User: The target is a PIN domain-containing protein from Sphingomonas, and the binder is a nanobody.

Target sequence: MSVVMDASAVLAILFGERGADVAAASARGARLSAVNLTEILEKIARRTGTCDAVLPTLAELKIDIVPFDQHQARLAADLKPQVGKNDSFADRACLSLALSCALPVVSADRAWVDLDIGVDIRMIR

Starting nanobody: QVQLVESGGGSVQAGGSLRLSCAASGVLDGISMMGWFRQAPGKQREFVAAIFLYLGIKYYADSVKGRFTITRDNAKNTMYLQMDSLKPEDTAVYYCNALSKPDADDEYDYWGQGTQVTVSS

A model of the two together, with the target as the first chain:
Amino acid sequence: MSVVMDASAVLAILFGERGADVAAASARGARLSAVNLTEILEKIARRTGTCDAVLPTLAELKIDIVPFDQHQARLAADLKPQVGKNDSFADRACLSLALSCALPVVSADRAWVDLDIGVDIRMIR
Amino acid sequence: QVQLVESGGGSVQAGGSLRLSCAASGVLDGISMMGWFRQAPGKQREFVAAIFLYLGIKYYADSVKGRFTITRDNAKNTMYLQMDSLKPEDTAVYYCNALSKPDADDEYDYWGQGTQVTVSS
Repeated sequence: MSVVMDASAVLAILFGERGADVAAASARGARLSAVNLTEILEKIARRTGTCDAVLPTLAELKIDIVPFDQHQARLAADLKPQVGKNDSFADRACLSLALSCALPVVSADRAWVDLDIGVDIRMIR
Repeated sequence: QVQLVESGGGSVQAGGSLRLSCAASGVLDGISMMGWFRQAPGKQREFVAAIFLYLGIKYYADSVKGRFTITRDNAKNTMYLQMDSLKPEDTAVYYCNALSKPDADDEYDYWGQGTQVTVSS
């Protein structure tokens, strides 16, 4: 069954962090919000001055990039009270994609451990 | 706990080639990326090339794409930078770099001592 990955799970694969093997096992057919793609591109570009290899790499991993749309925007806005002070717009974009697809989220973000929003959250580490 | 030792620098005419080596030792299983940066006199240090170790993905600065090739020999824990079609603007001190995995709160960089590359016209 496919999953939604947040930026932290994808970055764990790219950097070889603890949990990279768990994240990589979920990558084929996974969905990644275009909003979370921005975070990944920025992190890599900050280090190397270029993010040119990111998209080819995600394609090799069979990760699908999903645009952020009006339905997701409403879901993300509705999530604001529920996710509290540890959220960002990018976090709510990821969760809104997962809600719209009825798919679990794979993440390394410990702040999500206690969320009760109708989405299965799976930690890579 | 990682030591990096560069070699292979020197002087060469424009259009020539050099191969830099970076031998790594110490506790290497915590390294996410190895790469090369360079610094010309009066300029800021700039990225040249890197390998992210888990997937083997390579990144190159635009100024060196097609001319430089980064490779790694895992058995020898050595990284190489093959520099072809060298130009005077490639003249710089070249530094080997290794980046720790960001499992802790902060990323940590290891640096070699640098090796001089001089390209004359």

What is the site like?

Advisor: It is mostly helical. Hydrophobic target residues I13, F15 and I44 are accompanied by charged ones, including D21, K43 and R47, while loops contribute G16 to R18 and T50 to D52. Numbering is sequential along each chain and follows no antibody scheme. All structures and binding effects here come from computation rather than measurement.

User: With the starting nanobody as the incumbent, what does S32->Y in CDR1 do?

Advisor: It is predicted to be very damaging. Tyrosine keeps serine's contact with target F15 and hydrogen-bonds to target R47, but binder M33 and N97 lose that arginine. The bulky ring may disturb its neighbors, outweighing new salt bridges elsewhere.

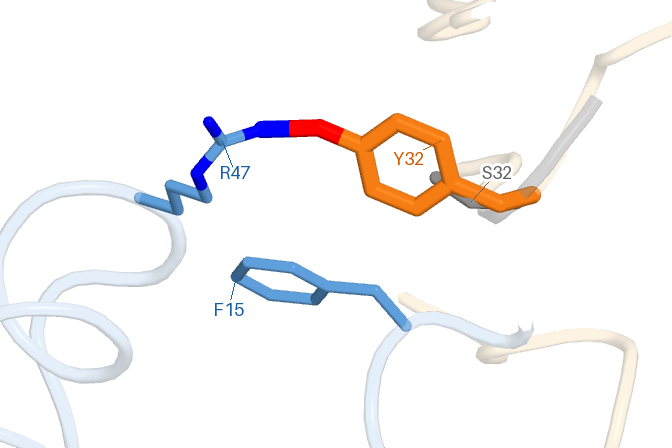
S32->Y beside target F15 and R47, with the old side chain gray, the new one orange and target residues blue. These views use one predicted model apiece and draw its polar contacts as dashes; the text counts only contacts that most of the models share.

User: What about E107->D in CDR3?

Advisor: Predicted binding is reduced. Glutamate forms a salt bridge with target K43, whereas aspartate only grazes target R47. The charge is the same, so the shorter reach is the likely cause.

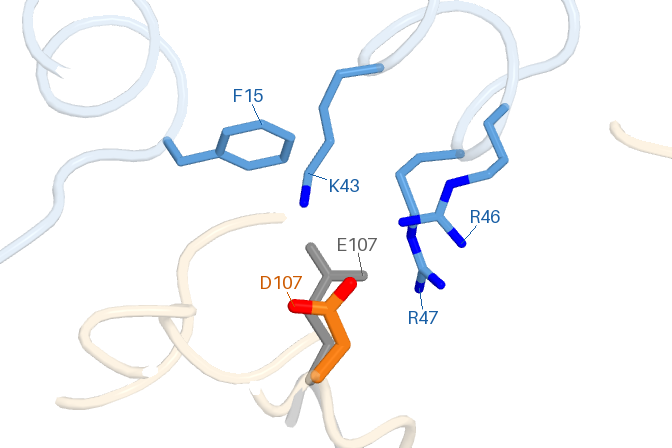
E107->D with target K43, R46 and R47.

User: And Y54->N in CDR2?

Advisor: This replacement is computed to be highly unfavorable. Tyrosine lies against target I13, G16 and A20 and hydrogen-bonds to D21. Asparagine keeps G16 and bonds to the I13 backbone, but covers less of the patch.

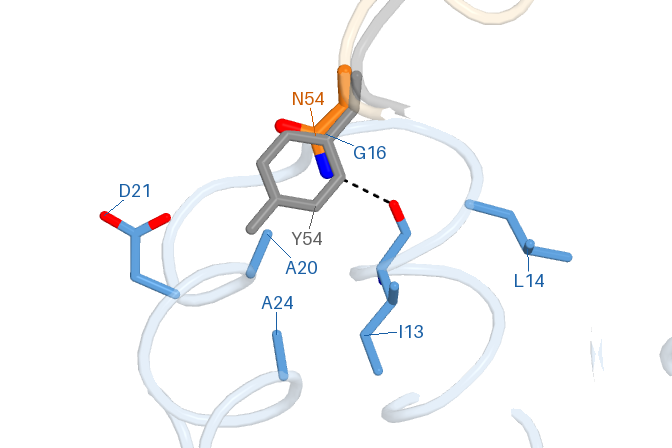
Y54->N with target I13, G16, A20 and D21.

User: How does Y54->V fare?

Advisor: It is predicted to weaken binding greatly. Valine has neither the ring nor the hydroxyl, but this variant cannot be placed reliably, so contacts cannot explain the result.

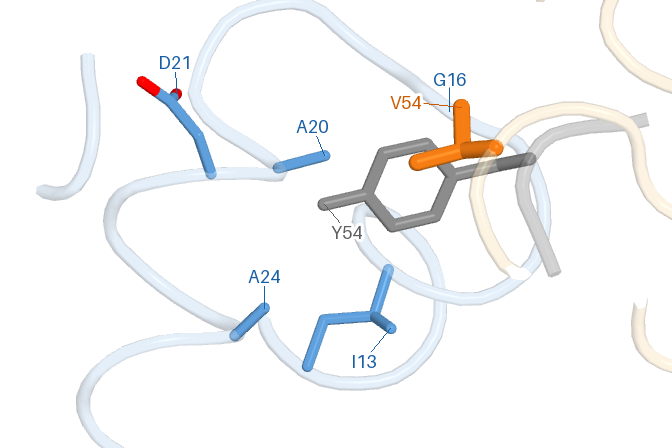
Y54->V with target I13, G16, A20 and D21.

User: What follows from D109->A in CDR3?

Advisor: The predicted effect is strongly negative. The salt bridge to target R47 disappears, and alanine finds no lasting contact. Binder M33 and N97 also lose R47, suggesting that aspartate holds the arginine in place for them.

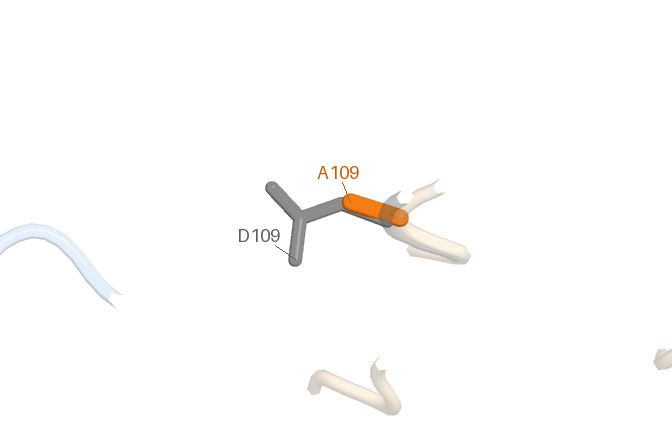
D109->A, with the old binder laid onto the new pose and no target residue near enough to draw.

User: What does I57->T in CDR2 do?

Advisor: Predicted binding is improved, and this becomes the incumbent. Isoleucine rests on target T57, while the smaller, polar threonine only brushes target A53 and T57. The benefit may be indirect: binder Y59 now reaches target V54, and binder S32 hydrogen-bonds to the target's F15 backbone.

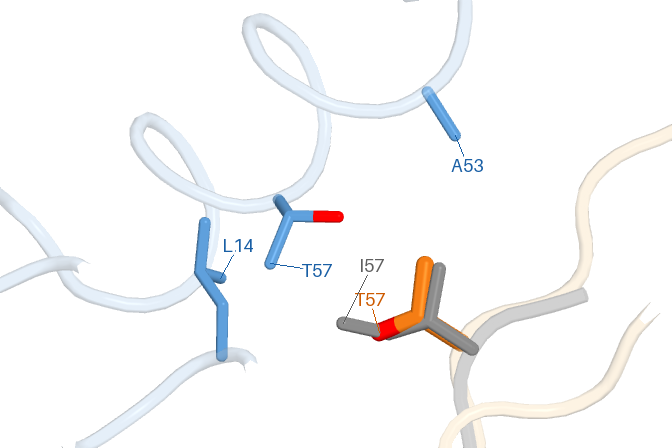
Binder I57->T with target L14, A53 and T57.

User: On that background, what about Y59->R in CDR2?

Advisor: It is computed to be unfavorable. Tyrosine spans target I44, T48, T50, C51, A53 and V54; arginine retains only A53. New CDR3 contacts apparently do not make up for the lost ring packing.

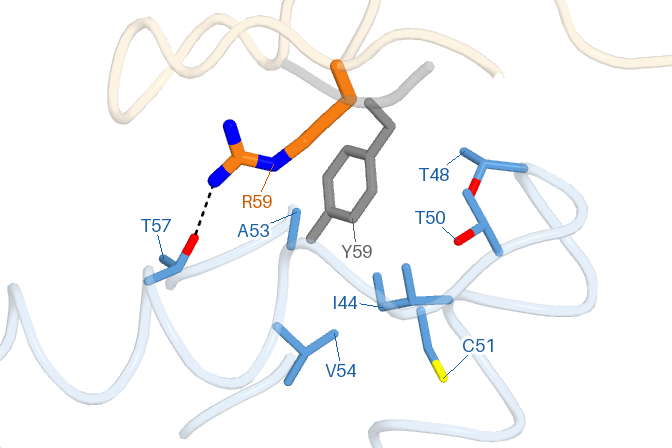
Y59->R with target I44, T48, A53 and V54.

User: And Y54->K?

Advisor: Predicted binding is sharply reduced. Lysine forms a salt bridge with target D21 and still touches G16, but gives up I13 and A20. Charge pairing seems a poor substitute for the aromatic surface.

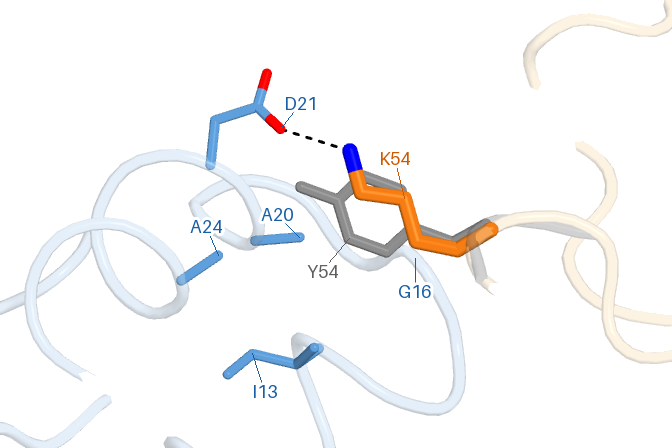
Y54->K with target I13, G16, A20 and D21.

User: How about F52->Y in CDR2?

Advisor: This step is predicted to weaken binding. The ring stays on target F15 and T48 but loses I44, perhaps because the added hydroxyl fits poorly in these hydrophobic surroundings.

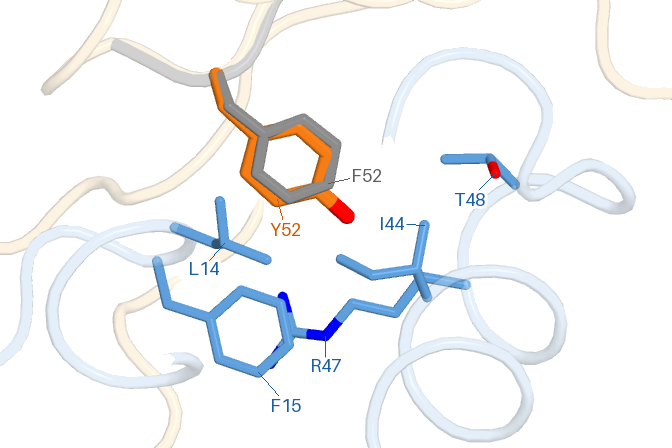
F52->Y with target F15, I44 and T48.

User: What happens with Y54->D?

Advisor: It is predicted to be severely damaging. Of tyrosine's target partners, only G16 remains, and binder L55 shifts from target I13 to L14. An acid near target D21 may add repulsion to the lost packing.

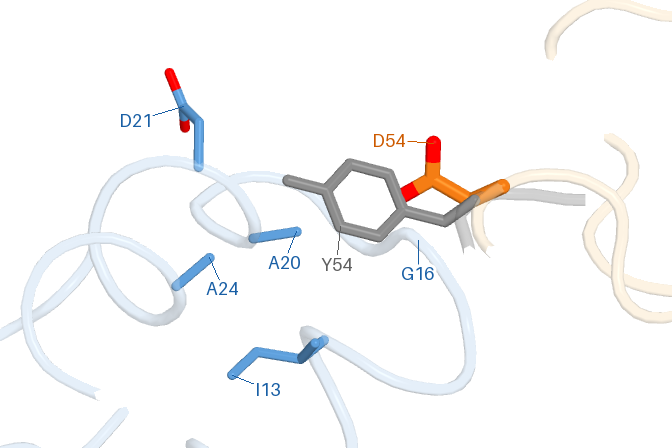
Y54->D with target I13, G16, A20 and D21.

User: And Y59->E?

Advisor: Predicted binding is essentially unchanged, so the incumbent stays. Glutamate loses target I44, T48 and V54 but keeps T50, C51 and A53. Its new hydrogen bonds to the target backbone at D52 and A53 plausibly compensate.

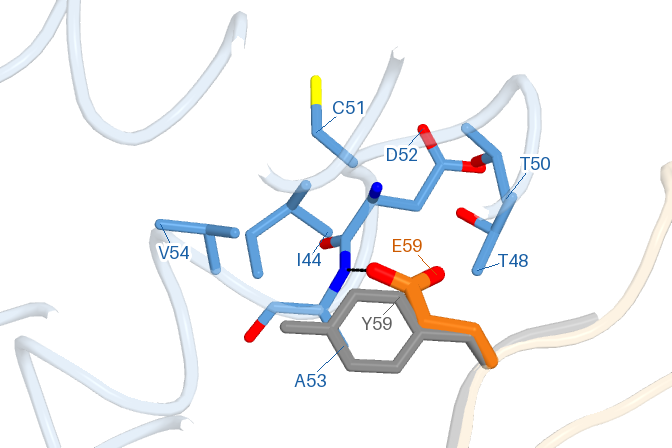
Y59->E with target T50, C51, D52 and A53.

User: What does Y59->M give?

Advisor: The predicted effect is negative. Methionine preserves tyrosine's packing except on target V54, and binder S32 loses its backbone bond. Glutamate shares both losses, so they cannot be the whole explanation; methionine may suffer from offering neither a rigid ring nor compensating hydrogen bonds.

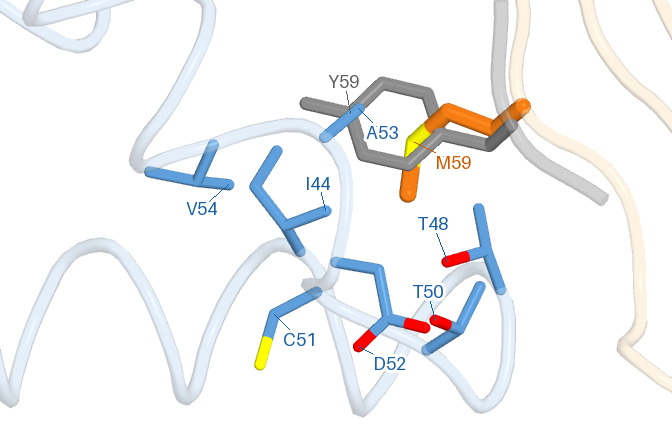
Y59->M with target I44, T48, A53 and V54.

User: What about N97->K in CDR3?

Advisor: That is predicted to be damaging. Asparagine hydrogen-bonds to target R47, whereas lysine hardly meets it, and binder M33 loses its contact there too. A positive charge is probably unwelcome beside the arginine.

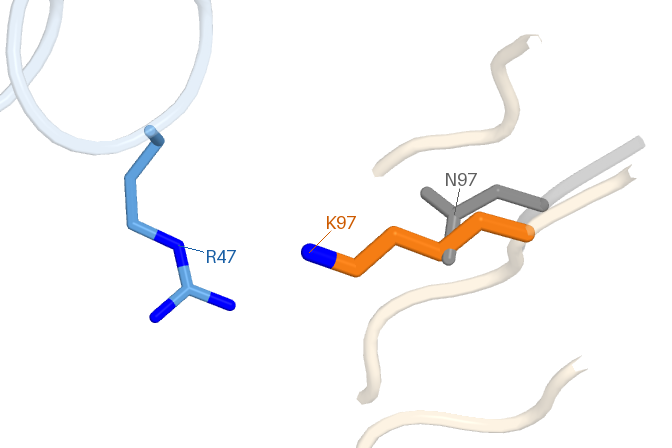
N97->K with target R47.

User: How does G30->Y in CDR1 fare?

Advisor: It is predicted to strengthen binding and joins I57->T in the incumbent. Glycine makes no consistent contact, while tyrosine lies against target R18; aromatic rings generally pair well with arginine. Binder K101 also trades target G16 for F15 and a salt bridge with E17, which may contribute.

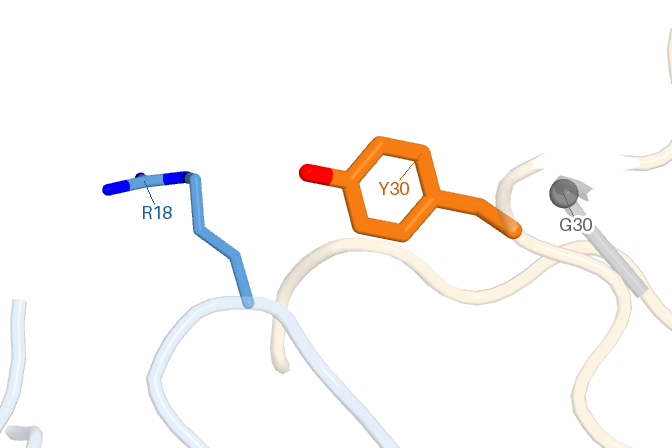
G30->Y with target R18.

User: And P102->S in CDR3?

Advisor: It is predicted to be tolerated, with no clear gain, so proline stays. Both residues hydrogen-bond to target R18 from backbone to backbone, which may explain why this side-chain swap matters little.

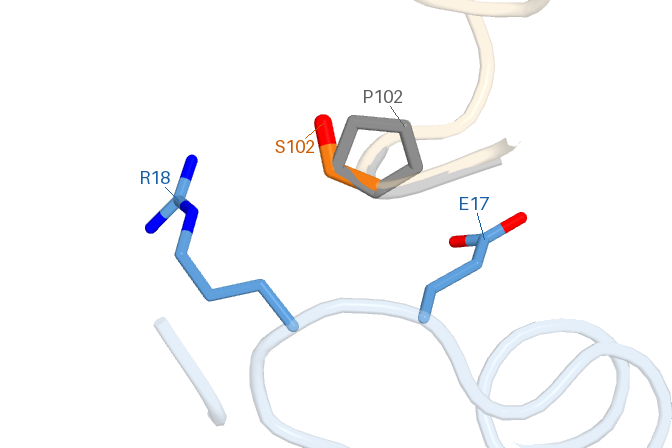
P102->S with target E17 and R18.

User: What does Y59->Q do?

Advisor: This step is computed to be unfavorable. Glutamine hydrogen-bonds to target T48 and the backbone of T50, D52 and A53, but loses the packing on I44, T48 and V54. Binder M33 and L99 also let go of target R47 and F15, respectively. Those wider losses might separate it from glutamate, though the local contacts do not explain the difference.

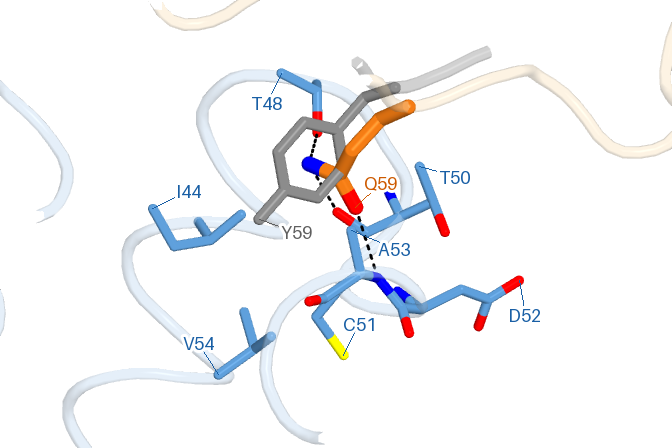
Y59->Q with target T48, T50, D52 and A53.

User: Which design comes out best overall?

Advisor: The one carrying I57->T + G30->Y, whose predicted binding is greatly improved over the start, with a confidently modelled interface.

Final nanobody: QVQLVESGGGSVQAGGSLRLSCAASGVLDYISMMGWFRQAPGKQREFVAAIFLYLGTKYYADSVKGRFTITRDNAKNTMYLQMDSLKPEDTAVYYCNALSKPDADDEYDYWGQGTQVTVSS

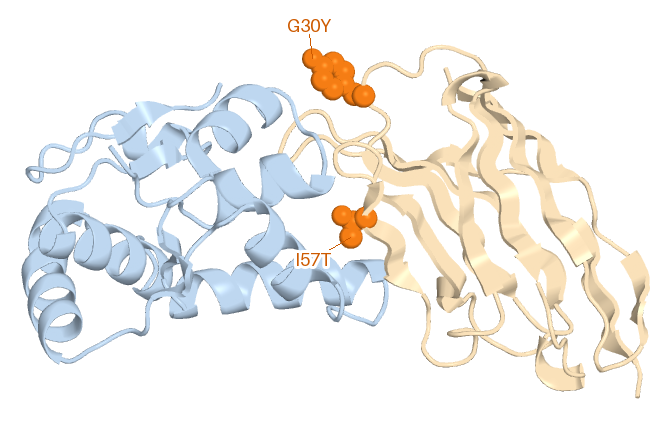
The final complex, with the target pale blue, the binder pale orange and the side chains from I57->T + G30->Y as orange spheres.

User: What does this target want from a binder?

Advisor: The predictions favor aromatic packing from CDR2. Binder Y54 covers target I13, G16 and A20 while bonding to D21, and every replacement tried there is computed to be highly unfavorable. Binder F52 suits the hydrophobic patch at target F15 and I44. Binder Y59 spreads over the surface from target I44 to V54, and among the alternatives tried only glutamate matches it.

Around target R47, they favor an acid at binder position 109 and a neutral hydrogen-bonding partner at 97, with small serine at 32. Elsewhere on the binder, they prefer tyrosine at 30 against target R18, threonine over isoleucine at 57, and glutamate over aspartate at 107, although that residue's salt bridge is not among the final contacts. Position 102 accepts proline or serine.

They argue against removing the binder's ring at 54, adding a hydroxyl at 52, putting a bulky ring at 32, placing a positive charge at 59 or 97, or dropping the acid at 109.